# Swapping side chains on a nanobody against ribonuclease P protein

The target is the protein component of bacterial ribonuclease P, the enzyme that trims transfer RNA precursors.

Target sequence: MAGTGRFTKSDKLLSRAQFDAVFARKQSVGDRRLTLFFAPNQAGQPRLGLVVSTAFGNAVKRNLFKRRLREIFRRHRALLGAVDVIAMPARHGEARSAGHAELEQSWLALCVKASARGSN

Starting nanobody: EVQLLESGGGLVQPGGSLRLSCAASGRISSFIFLAWFRQAPGKERELVSEIVNGSGINYADSVKGRFTISRDNSKNTLYLQMNSLKPEDTAVYYCNAARYIRGDLRDYWGQGTLVTVSS

The two are predicted to dock like this:
């Protein structure tokens, strides 16, 4: 594993097929800020995909959300196993007004939920 | 191309019930979101309820305990059972479905069905 704490190409979902594979697992957890879809992978490390629709906000707001999620993922990647995760703003609630700390709180809680569902 | 057609709206007294239906021209099991939105006069469209692929169901706080979203995949139909209706539930209700296409979340919308709650 090259450099801890860096967000590199190997940390990303890149292809349509990779995104489709995650959605096909039909596994998700969410709260009022984030929705996470997840699937086991064979890459041996966690990977992140981001989907932020134009309904969420303008390009500045969408890019800010993406930057925050990449930072949160990078800081906490050791808490994840070999899973692919797609993160989206939650559609029902206050994702648009969530700051970095609130998104981080959601991420941590949802990763715990996702782990518990995977062990079942 | 997916088409969504709502039905079941109407005039009802406070405390009454209605069941909305949304018929889809494609397989609803393939969408990552299925939802009902509503728009009251002079207000922005708001999410009422959604089914998230992976077994999640969410409700707006104002409708929890009164509304129930469900689907029938064999009939390609999404439902909203609305009980204990209040005047503030008066709105045009829209069916929504979304799926991931070409790197983006693509939304599909019905034309809407009017629900009026009035004594």
């Amino acid at each position: 594993m090259a450099g801890t704490g860096r967000f590199t190409k190997s940390d990303k979902l890149l292809s349509r097929a990779q995104f489709d594979a995650v959605f096909a697992r039909k596994q998700s957890v969410g709260d009022r800020r984030l929705t996470l879809f997840f699937a086991p992978n064979q890459a041996g490390q966690p990977r992140l995909g981001l989907v932020v629709s134009t309904a969420f906000g303008n390009a500045v707001k969408r890019n800010l959300f993406k930057r925050r999620l990449r930072e949160i993922f990078r800081r906490h990647r050791a808490l994840l196993g070999a899973v692919d995760v797609i993160a989206m703003p939650a559609r029902h609630g206050e994702a648009r007004s969530a700051g970095h700390a609130e998104l981080e709180q959601s991420w941590l809680a949802l990763c715990v939920k996702a782990s518990a569902r995977g062990s079942n | 191309e997916v088409q969504l057609l709502e039905s079941g709206g109407g005039l009802v007294q406070p405390g009454g019930s209605l069941r909305l239906s949304c018929a889809a021209s494609g397989r609803i099991s393939s969408f990552i979101f299925l939802a009902w939105f509503r728009q009251a006069p002079g207000k922005e469209r708001e999410l009422v309820s959604e089914i998230v692929n992976g077994s999640g169901i969410n409700y707006a706080d104002s409708v929890k305990g009164r509304f129930t979203i469900s689907r029938d995949n064999s009939k390609n139909t999404l439902y909203l059972q609305m009980n204990s209706l209040k005047p503030e539930d008066t709105a045009v209700y829209y069916c929504n479905a979304a799926r991931y296409i070409r790197g983006d979340l693509r939304d599909y919308w019905g034309q809407g069905t009017l629900v009026t709650v009035s004594s």

The site combines a hydrophobic patch (target Phe19, Phe23, Phe37, Val51 and Met88) with polar Ser28 and positively charged Lys26, Arg91 and Arg117. All three of the nanobody's binding loops, CDR1 to CDR3, reach it. Residues are numbered sequentially along each chain, without an antibody numbering scheme.

Every complex here is modeled, so structures and binding outcomes alike are predictions. Each variant is built from and compared with the reference, the best design so far.

## 1. Positions 32, 54 and 55

Introduced into the reference, leucine in place of Ile32, glutamate in place of Gly54 and asparagine in place of Ser55 produce a predicted loss in binding. Leu32 still rests on target Phe23, and position 55 stays peripheral. Glu54 forms a salt bridge with target Lys26 but gives up glycine's backbone hydrogen bond to target Arg117, possibly a poor trade.

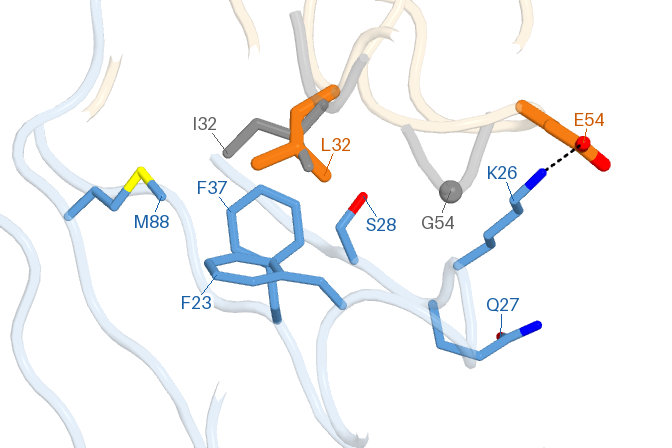
The swaps to Leu32 and Glu54 near target Phe23 and Lys26, with old side chains gray, new ones orange and target residues blue. Only one of the repeated predictions is pictured each time, with dashes for its possible hydrogen bonds; the discussion ignores those that don't recur across predictions.

## 2. Position 52

With asparagine in place of Val52, variant and reference are predicted to bind about the same. This CDR2 residue stays against target Phe37 and adds a hydrogen bond to target Ser28, which may only repay the cost of taking an amide out of water. Valine stays.

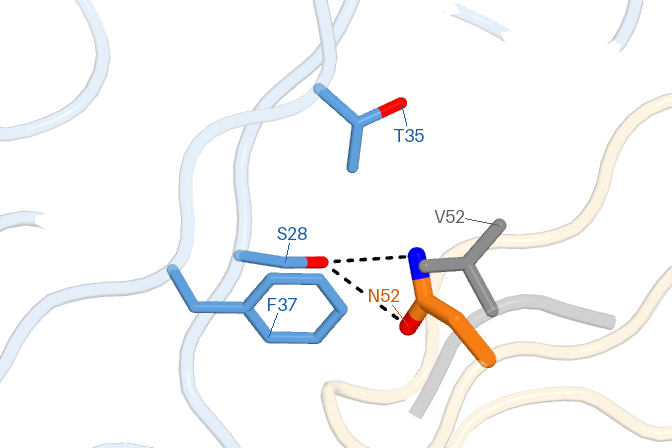
Asparagine in place of Val52, with target Ser28, Thr35 and Phe37.

## 3. Position 54

The computed outcome of serine in place of Gly54 is a loss of binding. The backbone hydrogen bond to target Arg117 goes again, and serine only grazes target Lys26, Gln27 and Phe37, apparently too little to compensate.

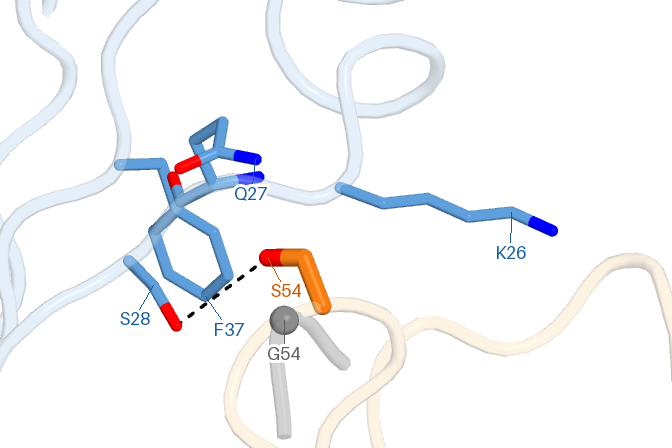
Serine in place of Gly54, with target Lys26, Gln27 and Phe37.

## 4. Positions 56 and 57

Next to the reference, the variant with arginine in place of Gly56 and threonine in place of Ile57 is predicted to bind better. Neither old residue holds a lasting contact. Arg56 now hydrogen-bonds to target Ser28 and lies against target Val29, while Thr57 remains unengaged. Arginine's reach is the likelier explanation, though the swaps are not tested apart. Both carry forward.

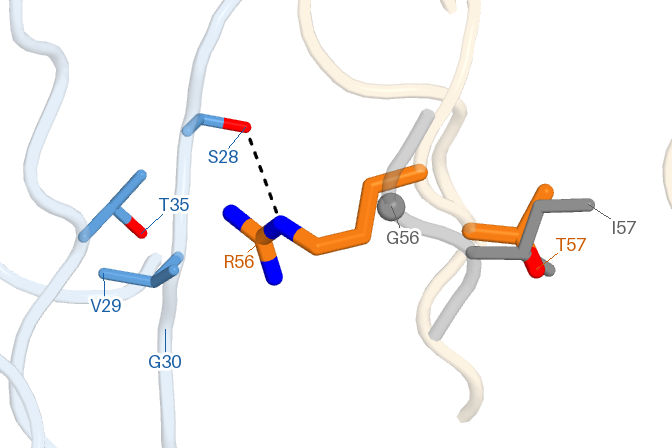
The swaps to Arg56 and Thr57, with target Ser28, Val29 and Gly30.

## 5. Positions 53 and 100

Calculations indicate that leucine in place of Asn53 and methionine in place of Tyr100 are together roughly neutral toward complex formation. Leu53 exchanges a hydrogen bond to the backbone of target Phe23 for nonpolar contact with that residue. In CDR3, Met100 keeps target Phe23 and Val51 but loses Phe19. The reference stands.

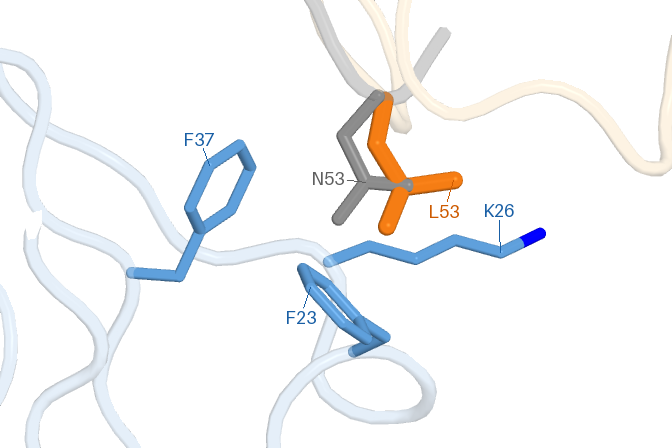
Leucine in place of Asn53, with target Phe23, Lys26 and Phe37.

## 6. Positions 100 and 102

Compared with the reference, the binder carrying phenylalanine in place of Tyr100 and glutamate in place of Arg102 shows no real change in predicted affinity. The ring still meets target Phe19, Phe23 and Val51, suggesting that tyrosine's hydroxyl adds little. Position 102, previously free, only brushes target Arg16. Neither swap is kept.

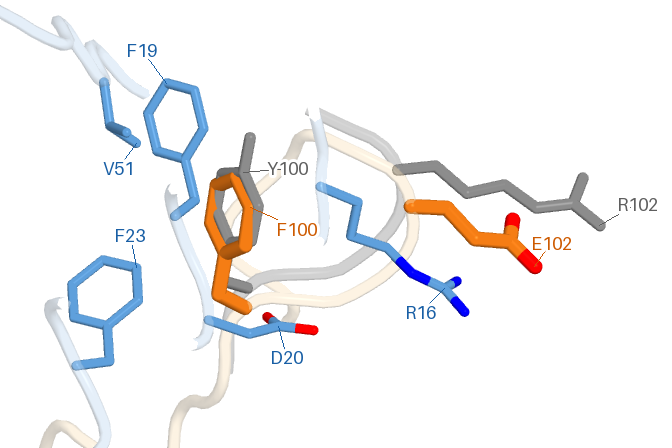
The swaps to Phe100 and Glu102, with target Arg16, Phe19 and Phe23.

## 7. Positions 33, 50 and 105

Serine in place of Phe33, asparagine in place of Glu50 and glutamate in place of Leu105 produce a large predicted loss in binding. In the reference, Phe33 touches target Phe37, Met88 and Arg91, Glu50 pairs with that arginine, and Leu105 meets target Ser53. The variant cannot be placed reliably, perhaps because hydrophobic bulk and a salt bridge vanish together.

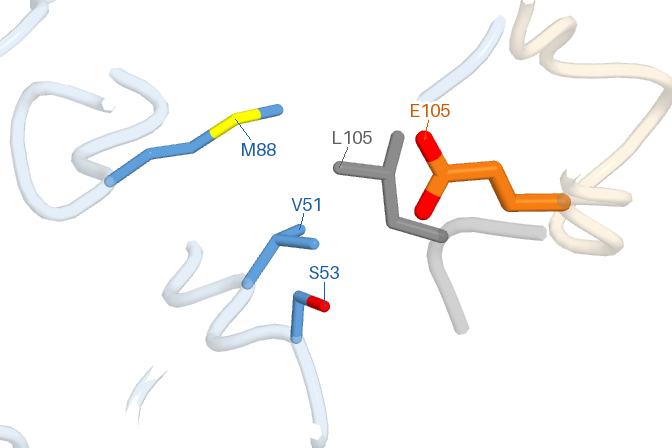
Glutamate in place of Leu105, overlaid on the earlier design's pose near target Val51, Ser53 and Met88.

## 8. Positions 52, 105 and 107

With arginine in place of Val52, lysine in place of Leu105 and phenylalanine in place of Asp107, predicted binding is far weaker. No dependable arrangement emerges. Removing Asp107's salt bridge to target Arg91 while adding positive charge plausibly suits this basic site poorly.

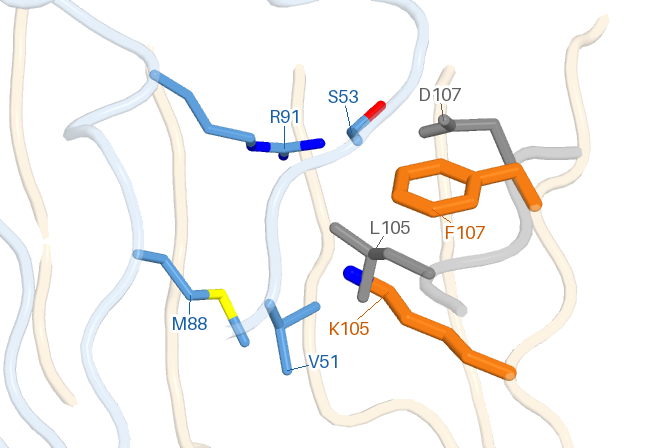
The swaps to Lys105 and Phe107, overlaid on the earlier design's pose near target Ser53, Met88 and Arg91.

## 9. Positions 33 and 50

The modeled outcome of methionine in place of Phe33 and aspartate in place of Glu50 is a large loss of binding. Met33 keeps target Met88 and Arg91 but leaves target Phe37. Aspartate, one carbon shorter than glutamate, loses the Arg91 salt bridge, so reach may matter as well as charge. Binder Leu47 and Asn58 also release target His92, and new CDR3 contacts do not appear to compensate.

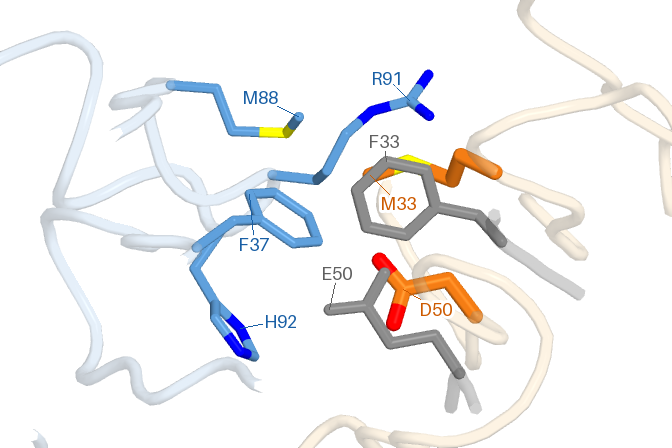
The swaps to Met33 and Asp50, with target Phe37, Met88 and Arg91.

## 10. Positions 50 and 59

Next to the reference, the variant with tyrosine in place of Glu50 and leucine in place of Tyr59 is expected to bind far worse. The nanobody docks differently, with Tyr50 on target Leu79 and Leu108, and Leu59 on target His76. Losing Glu50's bridge to target Arg91 may unmoor it.

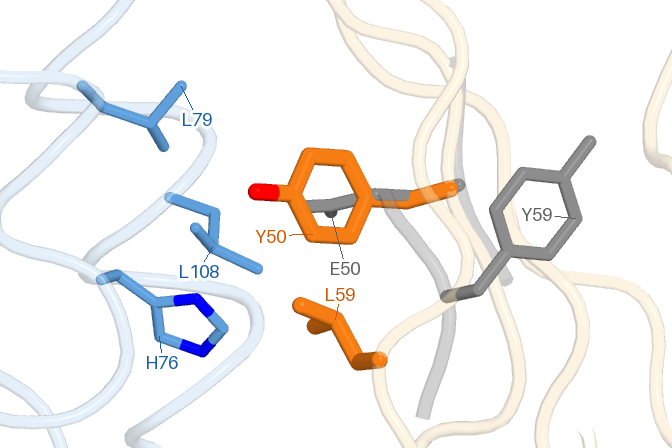
The swaps to Tyr50 and Leu59 near target His76, Leu79 and Leu108, with the old binder overlaid on the new pose.

## 11. Positions 32 and 53

Calculations indicate that tyrosine in place of Ile32 and phenylalanine in place of Asn53 strongly disfavor complex formation. Position 32 keeps target Phe23 but loses target Phe37, and position 53 loses its hydrogen bond to the Phe23 backbone. Two added rings may fit awkwardly here.

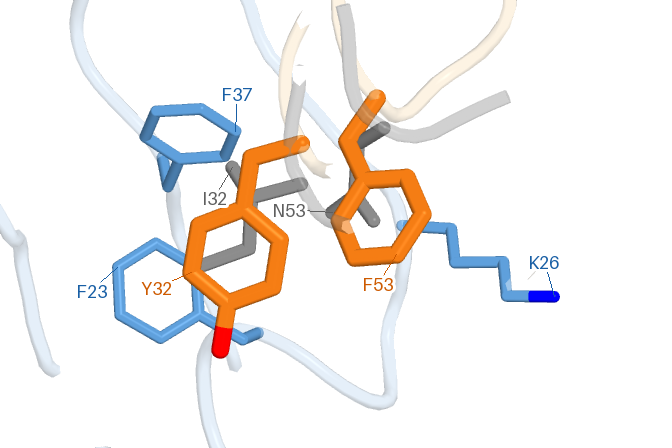
The swaps to Tyr32 and Phe53, with target Phe23, Lys26 and Phe37.

## 12. Positions 53 and 100

The binder carrying glutamine in place of Asn53 and threonine in place of Tyr100 shows a loss of predicted affinity. Gln53 preserves the hydrogen bond to target Phe23. Thr100 touches that residue too but loses target Phe19 and Val51, and is probably too small to span the patch.

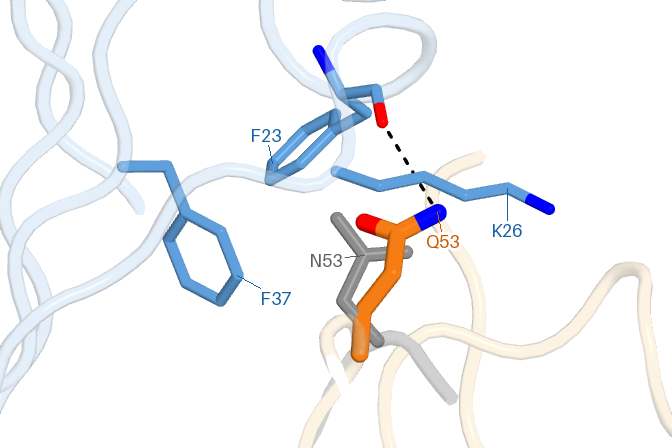
Glutamine in place of Asn53, with target Phe23, Lys26 and Phe37.

## 13. Position 33

Introduced into the reference, leucine in place of Phe33 produces a predicted gain in binding. This CDR1 residue retains target Met88 and Arg91 while leaving target Phe37. Among other shifts, the binder's own Phe37 reaches target Ala55, and Tyr100 reaches target Arg16. A smaller side chain may let the nanobody settle differently, though the contacts give no clear explanation. Leu33 joins the reference.

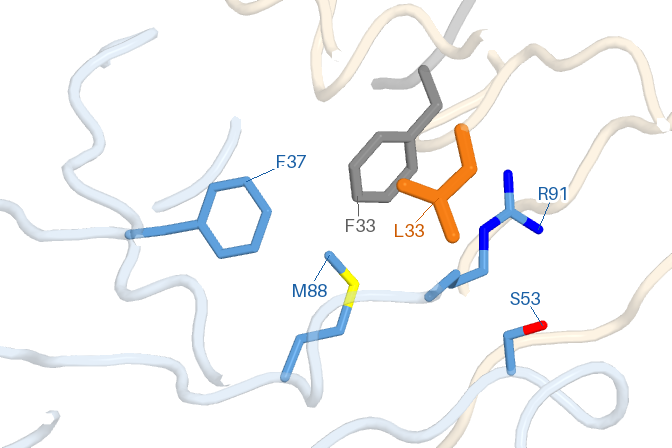
Leucine in place of Phe33, with target Phe37, Met88 and Arg91.

## 14. Positions 32 and 105

With leucine in place of Ile32 and phenylalanine in place of Leu105, modeled binding is far weaker. Both positions keep their partners, so the damage may be indirect: binder Tyr100 loses target Phe23 and Val51, and binder Asp104 loses a hydrogen bond to the backbone of target Val52.

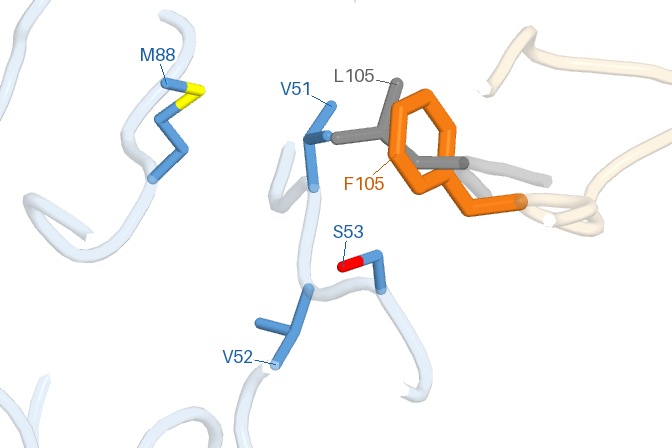
Phenylalanine in place of Leu105, with target Val51, Val52 and Ser53.

## 15. Positions 54, 55 and 105

The computed outcome of aspartate in place of Gly54, glycine in place of Ser55 and tryptophan in place of Leu105 is a gain in binding. Gly54 has no steady partner in the reference, whereas Asp54 hydrogen-bonds to the side chain and backbone of target Ser28 and forms a salt bridge with target Arg117. Gly55 makes no lasting contact.

Trp105 keeps target Val51 and Ser53, and its broad ring extends to target Phe23 and Met88. Both the polar network and the wider hydrophobic coverage could help, but their contributions cannot be separated. All three swaps carry forward.

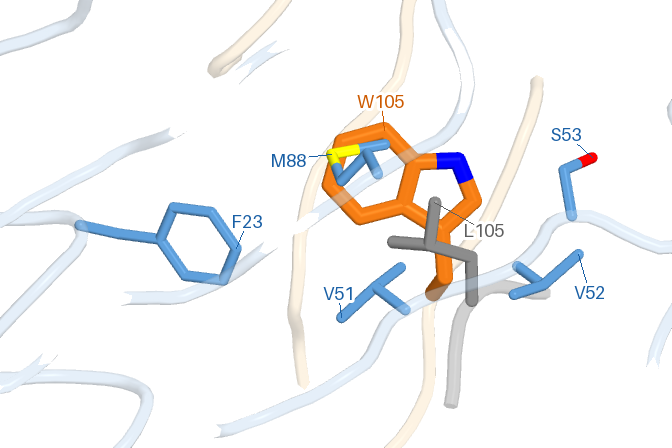
Tryptophan in place of Leu105, with target Phe23, Val51, Ser53 and Met88.

## 16. Positions 54 and 96

Next to the reference, the variant with glutamate in place of Asp54 and isoleucine in place of Asn96 is predicted to bind far worse. The longer acid pairs with target Lys26, abandoning Ser28 and Arg117. Isoleucine cannot reproduce Asn96's hydrogen bond to target Arg91, and binder Glu50 loses its salt bridge too. Either disruption could be costly.

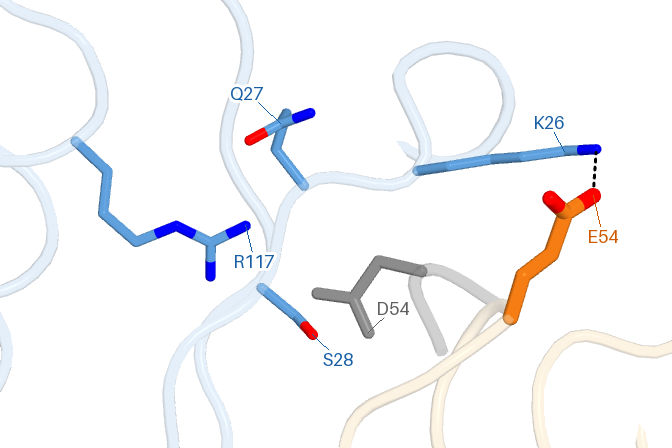
Glutamate in place of Asp54, with target Lys26, Ser28 and Arg117.

## 17. Positions 52, 53 and 56

Calculations indicate that methionine in place of Val52, tryptophan in place of Asn53 and serine in place of Arg56 strongly disfavor complex formation. The model yields no trustworthy placement. Extra bulk may crowd target Phe23 and Phe37, while serine lacks arginine's reach toward target Ser28 and Val29.

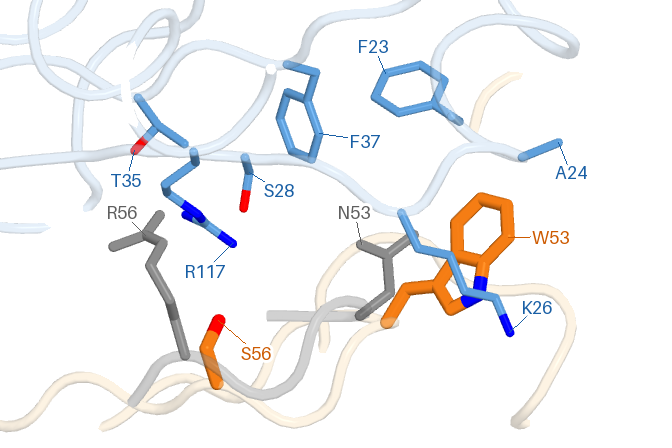
The swaps to Trp53 and Ser56, with target Phe23, Lys26, Ser28 and Phe37.

## 18. Positions 33, 34 and 100

The binder carrying lysine in place of Leu33, proline in place of Leu34 and phenylalanine in place of Tyr100 shows a large loss of predicted affinity. Its position on the target is uncertain. Phe100 is tolerated in variant 6, so suspicion falls on lysine repelling target Arg91 or proline distorting the binder's backbone.

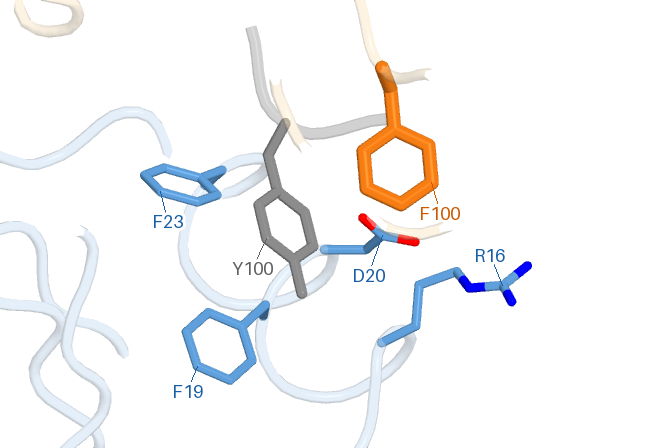
Phenylalanine in place of Tyr100, overlaid on the earlier design's pose near target Arg16, Phe19 and Phe23.

## 19. Position 54

Introduced into the reference, tryptophan in place of Asp54 produces a large predicted loss in binding. Trp54 hydrogen-bonds to target Lys26 and Ser28 but forfeits the salt bridge to target Arg117. Its bulk also seems to displace its neighbors: binder Asn53 loses target Phe23 and Lys26, and binder Arg56 loses target Val29.

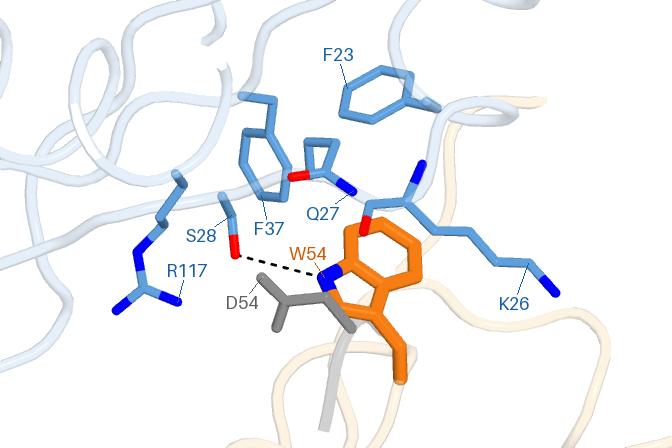
Tryptophan in place of Asp54, with target Lys26, Ser28, Phe37 and Arg117.

## What this target wants

The best design is variant 15, predicted to bind far better than the starting nanobody. It has acquired Leu33, Asp54, Gly55, Arg56, Thr57 and Trp105.

Final sequence: EVQLLESGGGLVQPGGSLRLSCAASGRISSFILLAWFRQAPGKERELVSEIVNDGRTNYADSVKGRFTISRDNSKNTLYLQMNSLKPEDTAVYYCNAARYIRGDWRDYWGQGTLVTVSS

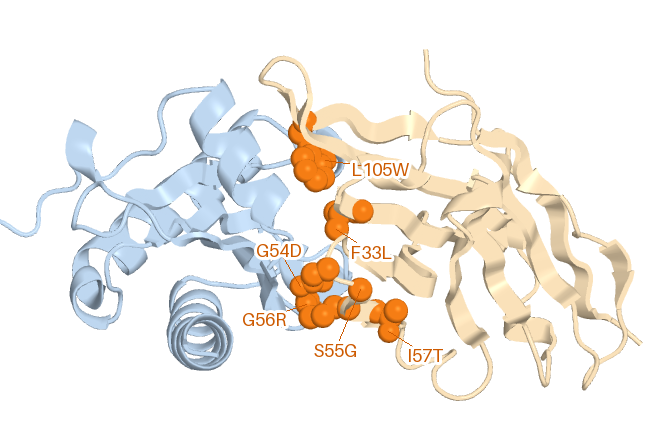
The final complex, with the target pale blue, the binder pale orange and side chains that differ from the start as orange spheres.

The predictions favor surrounding target Arg91 with binder Glu50, Asn96 and Asp107, two acids and a hydrogen-bonding amide. Every variant that alters one fares far worse, though always alongside other swaps. Beside them, leucine is preferred to phenylalanine at binder position 33, the only gain traced to a single swap.

Along the target strand containing Ser28, the models favor aspartate at binder position 54, where it also pairs with target Arg117, and a long hydrogen-bond donor, arginine, at 56. Over the hydrophobic patch they favor binder Ile32, Trp105 and a sizeable, largely nonpolar residue at 100, where tyrosine, phenylalanine and methionine all appear workable.

The predictions argue against shortening or neutralizing the acids around target Arg91, placing positive charge near it, or loading binder positions 32, 53 and 54 with aromatic rings. Even exchanging aspartate and glutamate deserves caution, because this site appears to need each charge delivered at a particular distance.